# Tracing side-chain swaps in a nanobody against an OmpR family regulator

The target is a DNA-binding response regulator of the OmpR family from Sphingobacteriaceae, possibly just one domain of it. The site spans a strand near its C-terminus and the neighboring helices and loops.

Target sequence: MKRILVIEDDQDIADIVEYALTEKYMVQTQTDNNLILNSIENFTPDLIMLDNQLGQKNAPEIIKQIKSVDAYKNIPFVLFSGHHDIKRIAIEIDADAYLAKPFSLVDLYSCIDLVLTDCA

Starting nanobody: EVQLQASGGGFVQPGGSLRLSCAASGSISVYSEIGWFRQAPGKEREFVSAIKTDSSGSSYYADSVKGRFTISRDNSKNTVYLQMNSLRAEDTATYYCAPGFILRSRRGSDYWGQGTQVTVSS

In silico complex, binder last:
Amino acid sequence: MKRILVIEDDQDIADIVEYALTEKYMVQTQTDNNLILNSIENFTPDLIMLDNQLGQKNAPEIIKQIKSVDAYKNIPFVLFSGHHDIKRIAIEIDADAYLAKPFSLVDLYSCIDLVLTDCA
Amino acid sequence: EVQLQASGGGFVQPGGSLRLSCAASGSISVYSEIGWFRQAPGKEREFVSAIKTDSSGSSYYADSVKGRFTISRDNSKNTVYLQMNSLRAEDTATYYCAPGFILRSRRGSDYWGQGTQVTVSS
Repeated sequence: MKRILVIEDDQDIADIVEYALTEKYMVQTQTDNNLILNSIENFTPDLIMLDNQLGQKNAPEIIKQIKSVDAYKNIPFVLFSGHHDIKRIAIEIDADAYLAKPFSLVDLYSCIDLVLTDCA
Repeated sequence: EVQLQASGGGFVQPGGSLRLSCAASGSISVYSEIGWFRQAPGKEREFVSAIKTDSSGSSYYADSVKGRFTISRDNSKNTVYLQMNSLRAEDTATYYCAPGFILRSRRGSDYWGQGTQVTVSS
């Protein structure tokens, strides 16, 4: 069963995403930016879902931190955001995919399945 | 589930044109976006173009193809098209269609189907 780490500081959004995914995947959420690397080490995710805006930090800053660790730099990630320019942002930070909020369950499952199947 | 299949590739001289088709096994609007991607030998798959399936019909293009390629759709045929004009040798690749929110592939597996070969050569 594939392992999905959801990095989202809004607990309600994190809970909704976790609830949608737990029938098919092992899911962990992380709402604290200071604990992201600990979560990756302990959970060993196959895919990271990352909100574009995380309190004081943004997705490019978080991705730079994750990719600074060689063991984690090849973990695929999906950017999700309500930002009107999400596609451009996702391309700039080299995301594997993006999901514009609000997103349907079909888009969510298709996105994750395609990214996971195409990646190790 | 709705499957997407690319077709319409071929040989063409530089400066020539081709039109690719992405036929869906059901409604294309099941996905919020449909996109075209391409992969040259030894390279990662890259984004080419995408079109939203909602009423806006908004389209997006990679900088390398902007102004030369046009994406469109025909809902009555459940098909998305890629019109490729002013083709260059650098456009030589296998072309795939998939949900447009996918931005890249890391493995180059055949998960995306067989694709359709476009070869631009003098």

Nobody measured binding here; every structure and outcome is a computed prediction. Numbering is sequential along each chain, with no antibody scheme. Swaps always refer to the binder, and each trial was compared with the current lead, the best design up to that point.

## Trial 1: Val30→Trp

Here's what Val30→Trp did to this binder: it raised predicted affinity. In CDR1, valine had only grazed target Val106 and Asp107. Tryptophan packed against Val106, as did neighboring binder Tyr31, so the larger ring probably covered this hydrophobic spot better. The variant became the current lead.

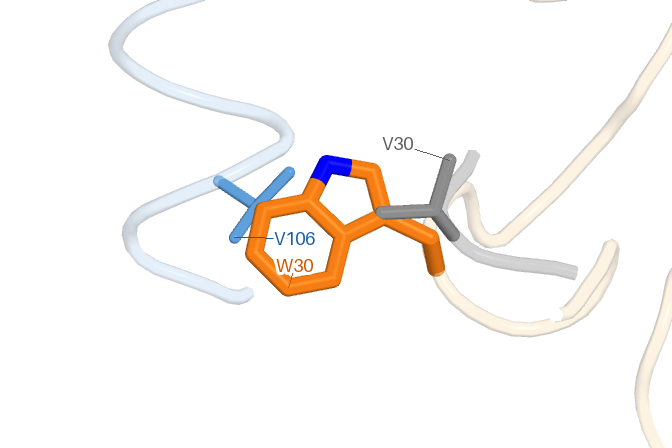
Val30→Trp beside target Val106, with the old side chain gray, the new one orange and target residues blue. Dashes in these pictures mark polar contacts in a single prediction; a bond that most other predictions lack is treated as absent in the text.

## Trial 2: Phe101→Gln, Arg104→Phe, Tyr111→Arg

The variant with Phe101→Gln, Arg104→Phe and Tyr111→Arg, all in CDR3, was predicted to bind less tightly than the current lead. Gln101 kept its backbone pairing with target Tyr98 but stopped packing on Asp107 and Cys111. Arg111 traded target Asp113 for Thr117. Phe104 gave up arginine's salt bridges to target Asp94 and Asp96, along with the Asp96 backbone bond, suggesting a poor match for this acidic patch.

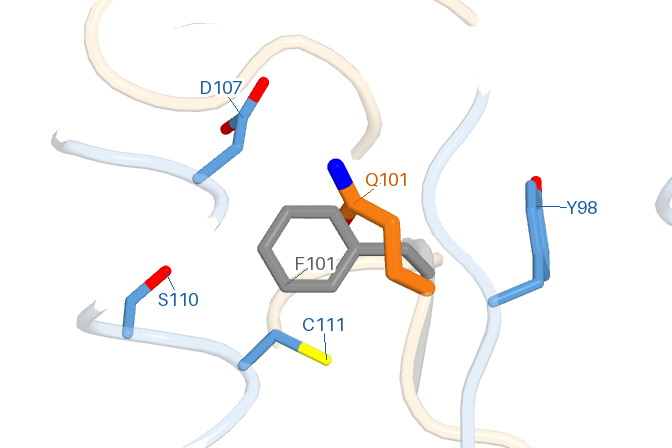
Phe101→Gln with target Tyr98, Asp107, Ser110 and Cys111.

## Trial 3: Gly100→Tyr, Phe101→Tyr, Arg104→Asn

Gly100→Tyr, Phe101→Tyr and Arg104→Asn left the binder's modelled hold far looser. No reliable arrangement emerged, so there were no new contacts to read. Gly100 had sat just before the CDR3 stretch that paired with the target strand, where a ring might not fit, but the swaps could not be separated.

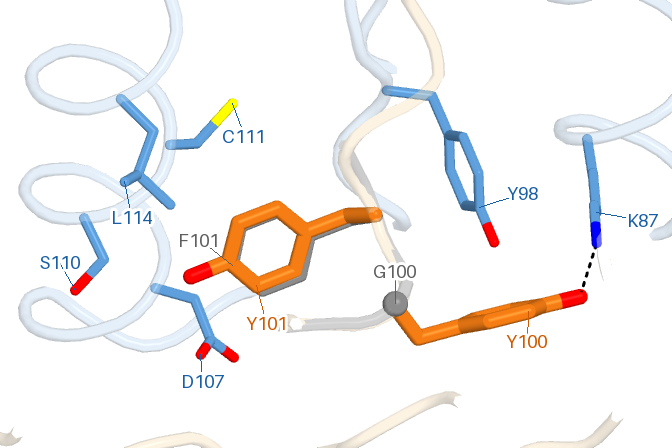
Phe101→Tyr and Gly100→Tyr near target Lys87, Tyr98 and Asp107.

## Trial 4: Tyr31→Asn, Arg106→Met, Tyr111→Glu

The prediction classed Tyr31→Asn, Arg106→Met and Tyr111→Glu together as strongly affinity-reducing. The binder's placement was uncertain. Previously, Tyr31 had packed on target Val106, Arg106 had formed a salt bridge with target Asp96, and Tyr111 had rested on Asp113 and Leu114. Glutamate may have been repelled by that acidic neighborhood.

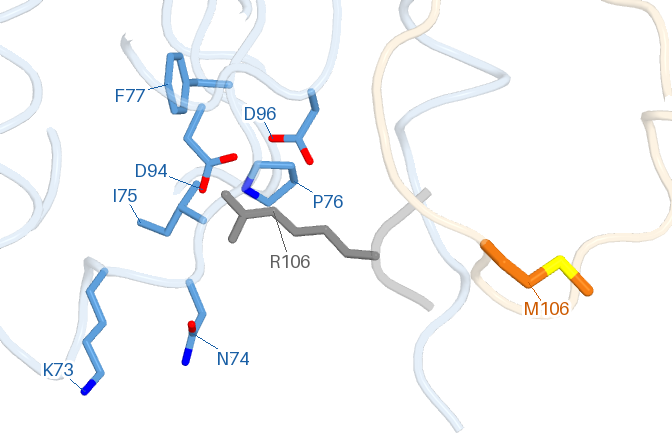
Arg106→Met overlaid on the earlier pose, near target Asn74, Pro76 and Asp96.

## Trial 5: Thr53→Met, Phe101→Gln, Tyr111→Arg

Thr53→Met, Phe101→Gln and Tyr111→Arg raised predicted affinity. Position 53, in CDR2, made no lasting contact either way. Gln101 now hydrogen-bonded to target Asp107 while retaining Tyr98 and Cys111. Arg111 formed salt bridges with target Asp113 and Asp118, despite Lys2 nearby.

All three swaps were carried forward. Trial 2 had shared two of them, which points toward Phe104 as its problem, although Met53 also differed.

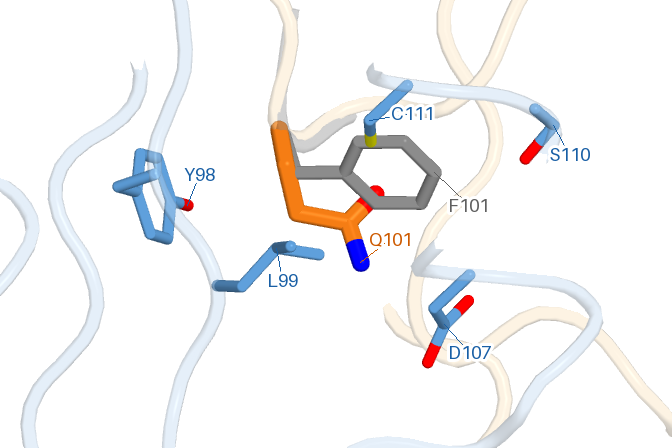
Phe101→Gln among target Tyr98, Asp107 and Cys111.

## Trial 6: Arg111→Ser

The Arg111→Ser complex was predicted to be less tight than the current lead's. Serine only brushed target Asp113 and Leu114, losing the salt bridges and the packing on Leu116. This lone swap supported keeping arginine, probably for both its reach and its charge.

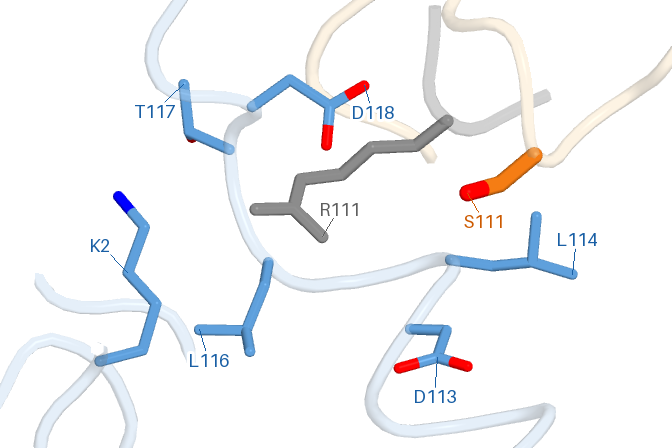
Arg111→Ser near target Asp113, Leu116 and Asp118.

## Trial 7: Arg104→Asn, Arg106→Asn, Arg107→Leu

Arg104→Asn, Arg106→Asn and Arg107→Leu tightened the computed hold. Asn104 lost the salt bridge to target Asp94 but bonded to Asp96 through both backbone and side chain. Asn106 let go of the target, while Leu107 packed on Pro76, Asp96 and Val115, where Arg107 had scarcely engaged. Binder Gly108 also gained a backbone bond to target Leu116.

Hydrophobic packing plausibly made up for the lost charges, though no swap earned individual credit. This CDR3 variant became the current lead.

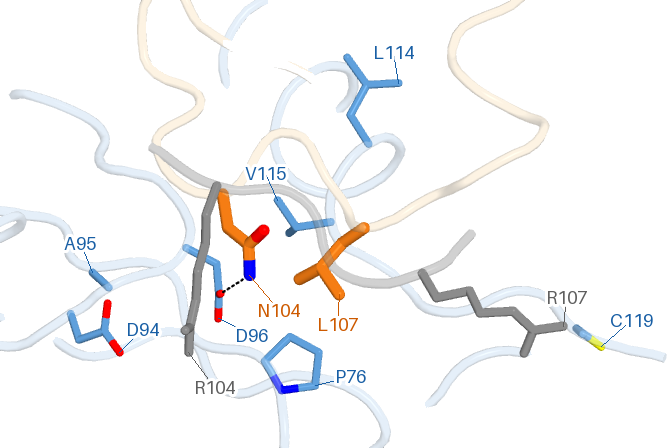
Arg104→Asn and Arg107→Leu with target Pro76, Asp96 and Val115.

## Trial 8: Ser32→Asn, Ala98→Val, Leu103→Gln

Ser32→Asn, Ala98→Val and Leu103→Gln came out as sharply affinity-reducing in the model. No dependable complex formed. Ser32 in CDR1 had hydrogen-bonded to target Asp107, while Ala98 in CDR3 had only skimmed Leu114. Leu103 had nestled against target Ala90, Ile91, Ala97 and Tyr98, a greasy patch that probably suited glutamine poorly.

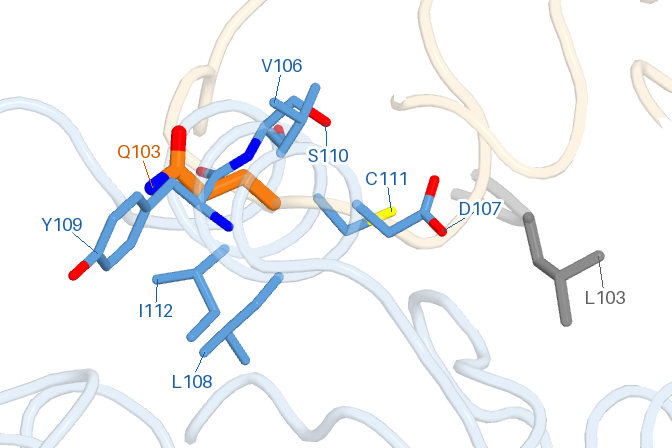
Leu103→Gln overlaid on the earlier pose, with target Val106 through Ile112.

## Trial 9: Gly100→Tyr, Asn104→Tyr, Arg111→Asn

Gly100→Tyr, Asn104→Tyr and Arg111→Asn greatly lowered predicted affinity. The model could not place this variant reliably. It crowded the glycine position and removed the side chains bonding to target Asp96, Asp113 and Asp118, any of which could have mattered.

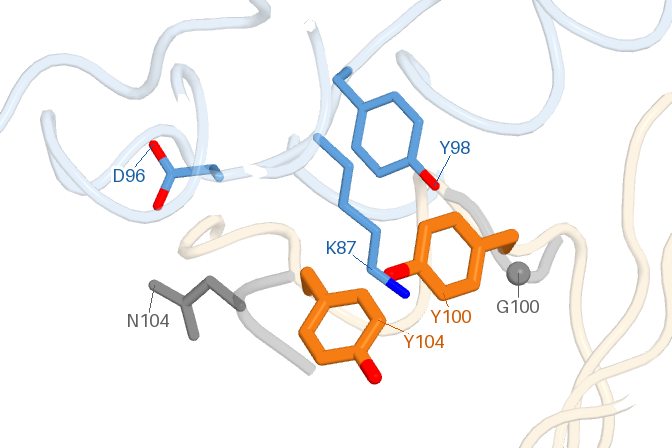
Asn104→Tyr and Gly100→Tyr overlaid on the earlier pose, near target Lys87, Asp96 and Tyr98.

## Trial 10: Pro99→His, Gly100→Phe, Leu103→Arg

With Pro99→His, Gly100→Phe and Leu103→Arg, the complex was expected to be far weaker than the current lead's. Its geometry remained unresolved. Pro99 in CDR3 had packed on target Ser110, Cys111 and Leu114. Extra bulk there or at 100, or a charge in Leu103's hydrophobic niche, may have disrupted the fit.

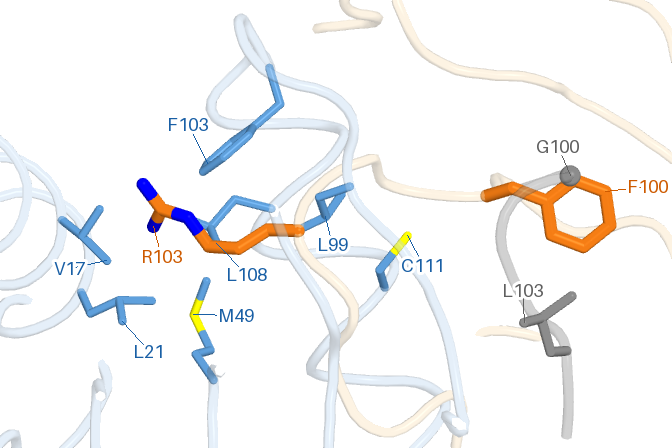
Leu103→Arg and Gly100→Phe overlaid on the earlier pose, with target Leu99, Phe103, Leu108 and Cys111.

## Trial 11: Trp30→Ser, Tyr31→Arg, Gln101→Tyr

Trp30→Ser, Tyr31→Arg and Gln101→Tyr loosened the predicted grip considerably. Tyr101 preserved glutamine's partners, and Ser30 kept a backbone bond to target Ser104. However, binder positions 2, 30 and 31 all stopped packing on target Val106, and Pro99 lost Ser110 and Cys111. Losing the CDR1 aromatics seemed the likelier cause.

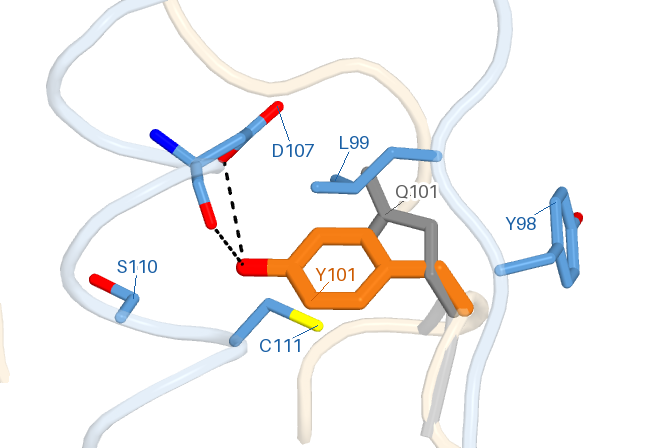
Gln101→Tyr beside target Tyr98, Asp107 and Cys111.

## Trial 12: Gln101→Gly, Gly108→Leu, Arg111→Tyr

The computed verdict on Gln101→Gly, Gly108→Leu and Arg111→Tyr was strongly affinity-reducing. No trustworthy structure resulted. The swaps removed side chains that had bonded to target Asp107, Asp113 and Asp118, and added bulk where Gly108 had met the target's Leu116 backbone. Earlier leads had carried Tyr111, so it seemed unlikely to be the whole explanation.

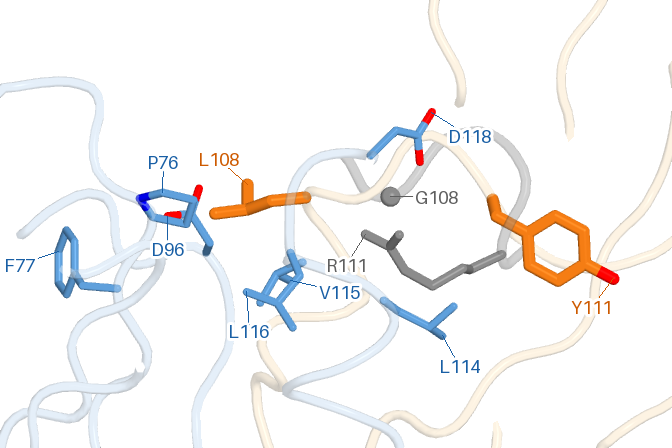
Arg111→Tyr and Gly108→Leu overlaid on the earlier pose, near target Val115, Leu116 and Asp118.

## Trial 13: Asn104→Arg, Leu107→Lys, Ser109→Asp

Asn104→Arg, Leu107→Lys and Ser109→Asp cut predicted affinity sharply. Arg104 regained salt bridges to target Asp94 and Asp96, but Lys107 abandoned leucine's patch for Thr117. Asp109 lost serine's hydrogen bond to target Asp118, perhaps through charge repulsion. The binder shifted, and Gly108's backbone bond disappeared. The restored salt bridges apparently could not compensate.

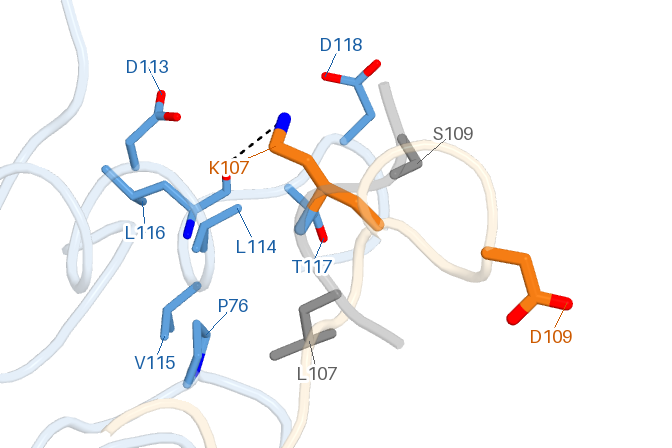
Leu107→Lys and Ser109→Asp near target Pro76, Val115, Thr117 and Asp118.

## Trial 14: Pro99→Asp, Leu107→Tyr, Arg111→Met

The Pro99→Asp, Leu107→Tyr and Arg111→Met variant was modelled as binding far less tightly than the current lead. It found no convincing position on the target. Aspartate put a charge where proline had packed, tyrosine enlarged position 107, and methionine could not form salt bridges. Their separate effects stayed unknown.

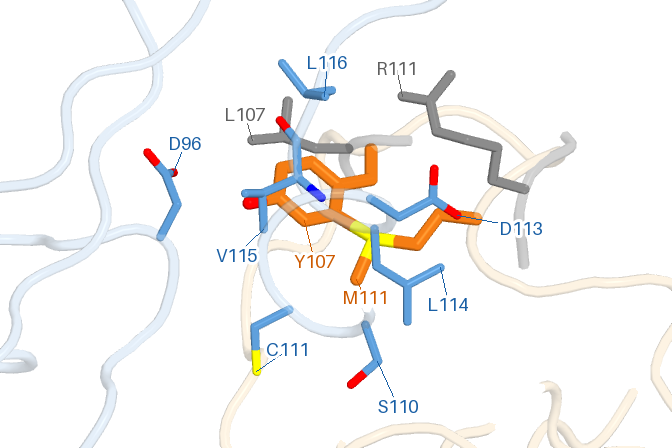
Leu107→Tyr and Arg111→Met overlaid on the earlier pose, near target Asp96, Asp113 and Val115.

## Trial 15: Asn104→Phe

Asn104→Phe left the predicted hold much looser. The backbone bond to target Asp96 survived, but the side-chain hydrogen bond and packing vanished, and binder Leu107 lost target Pro76 and Asp96. Since asparagine and arginine had both served in leads, this isolated swap suggested that the position needs a side chain able to bond to aspartate.

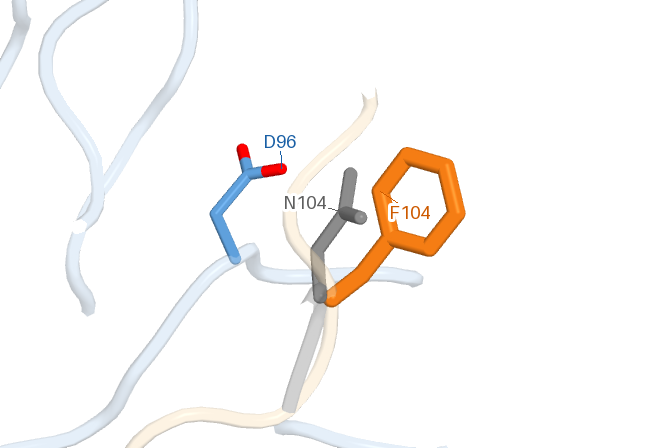
Asn104→Phe beside target Asp96.

## What this target wants

The best design came from trial 7. It carried Val30→Trp, Thr53→Met, Phe101→Gln, Arg104→Asn, Arg106→Asn, Arg107→Leu and Tyr111→Arg, and was predicted to bind far better than the start, with a confidently modelled interface.

Final nanobody: EVQLQASGGGFVQPGGSLRLSCAASGSISWYSEIGWFRQAPGKEREFVSAIKMDSSGSSYYADSVKGRFTISRDNSKNTVYLQMNSLRAEDTATYYCAPGQILNSNLGSDRWGQGTQVTVSS

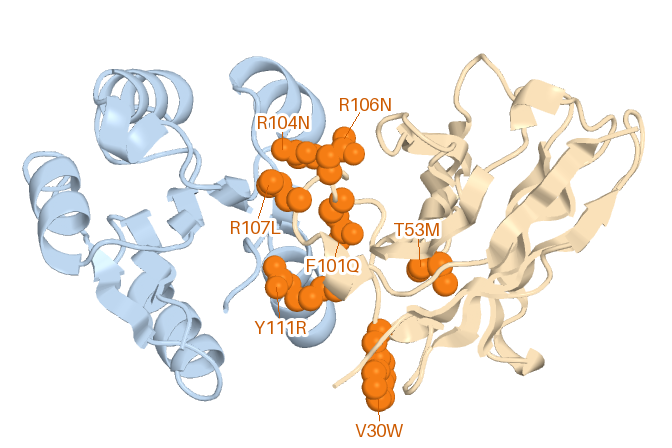
The final complex, with the target pale blue, the binder pale orange and side chains changed from the start as orange spheres.

The predictions favor a CDR3 whose backbone pairs with target Asp96, Tyr98 and Leu116. Around it, they favor nonpolar packing: binder Pro99 and Ile102 on target Cys111 and Leu114, Leu103 on Ala90 and Ile91, Leu107 on Pro76 and Val115, and the CDR1 aromatics on Val106.

The target's aspartates are best met by hydrogen-bond donors: binder Ser32 and Gln101 for Asp107, Asn104 for Asp96, Ser109 for Asp118, and a long, positive Arg111 for Asp113 and Asp118. Single swaps support only the choices at 30, 104 and 111.

The predictions argue most directly against phenylalanine at 104 and serine at 111. Bulk at 100 or 108, polar or charged replacements at 99 or 103, and acids at 109 or 111 also look risky, though they were only tried alongside other swaps.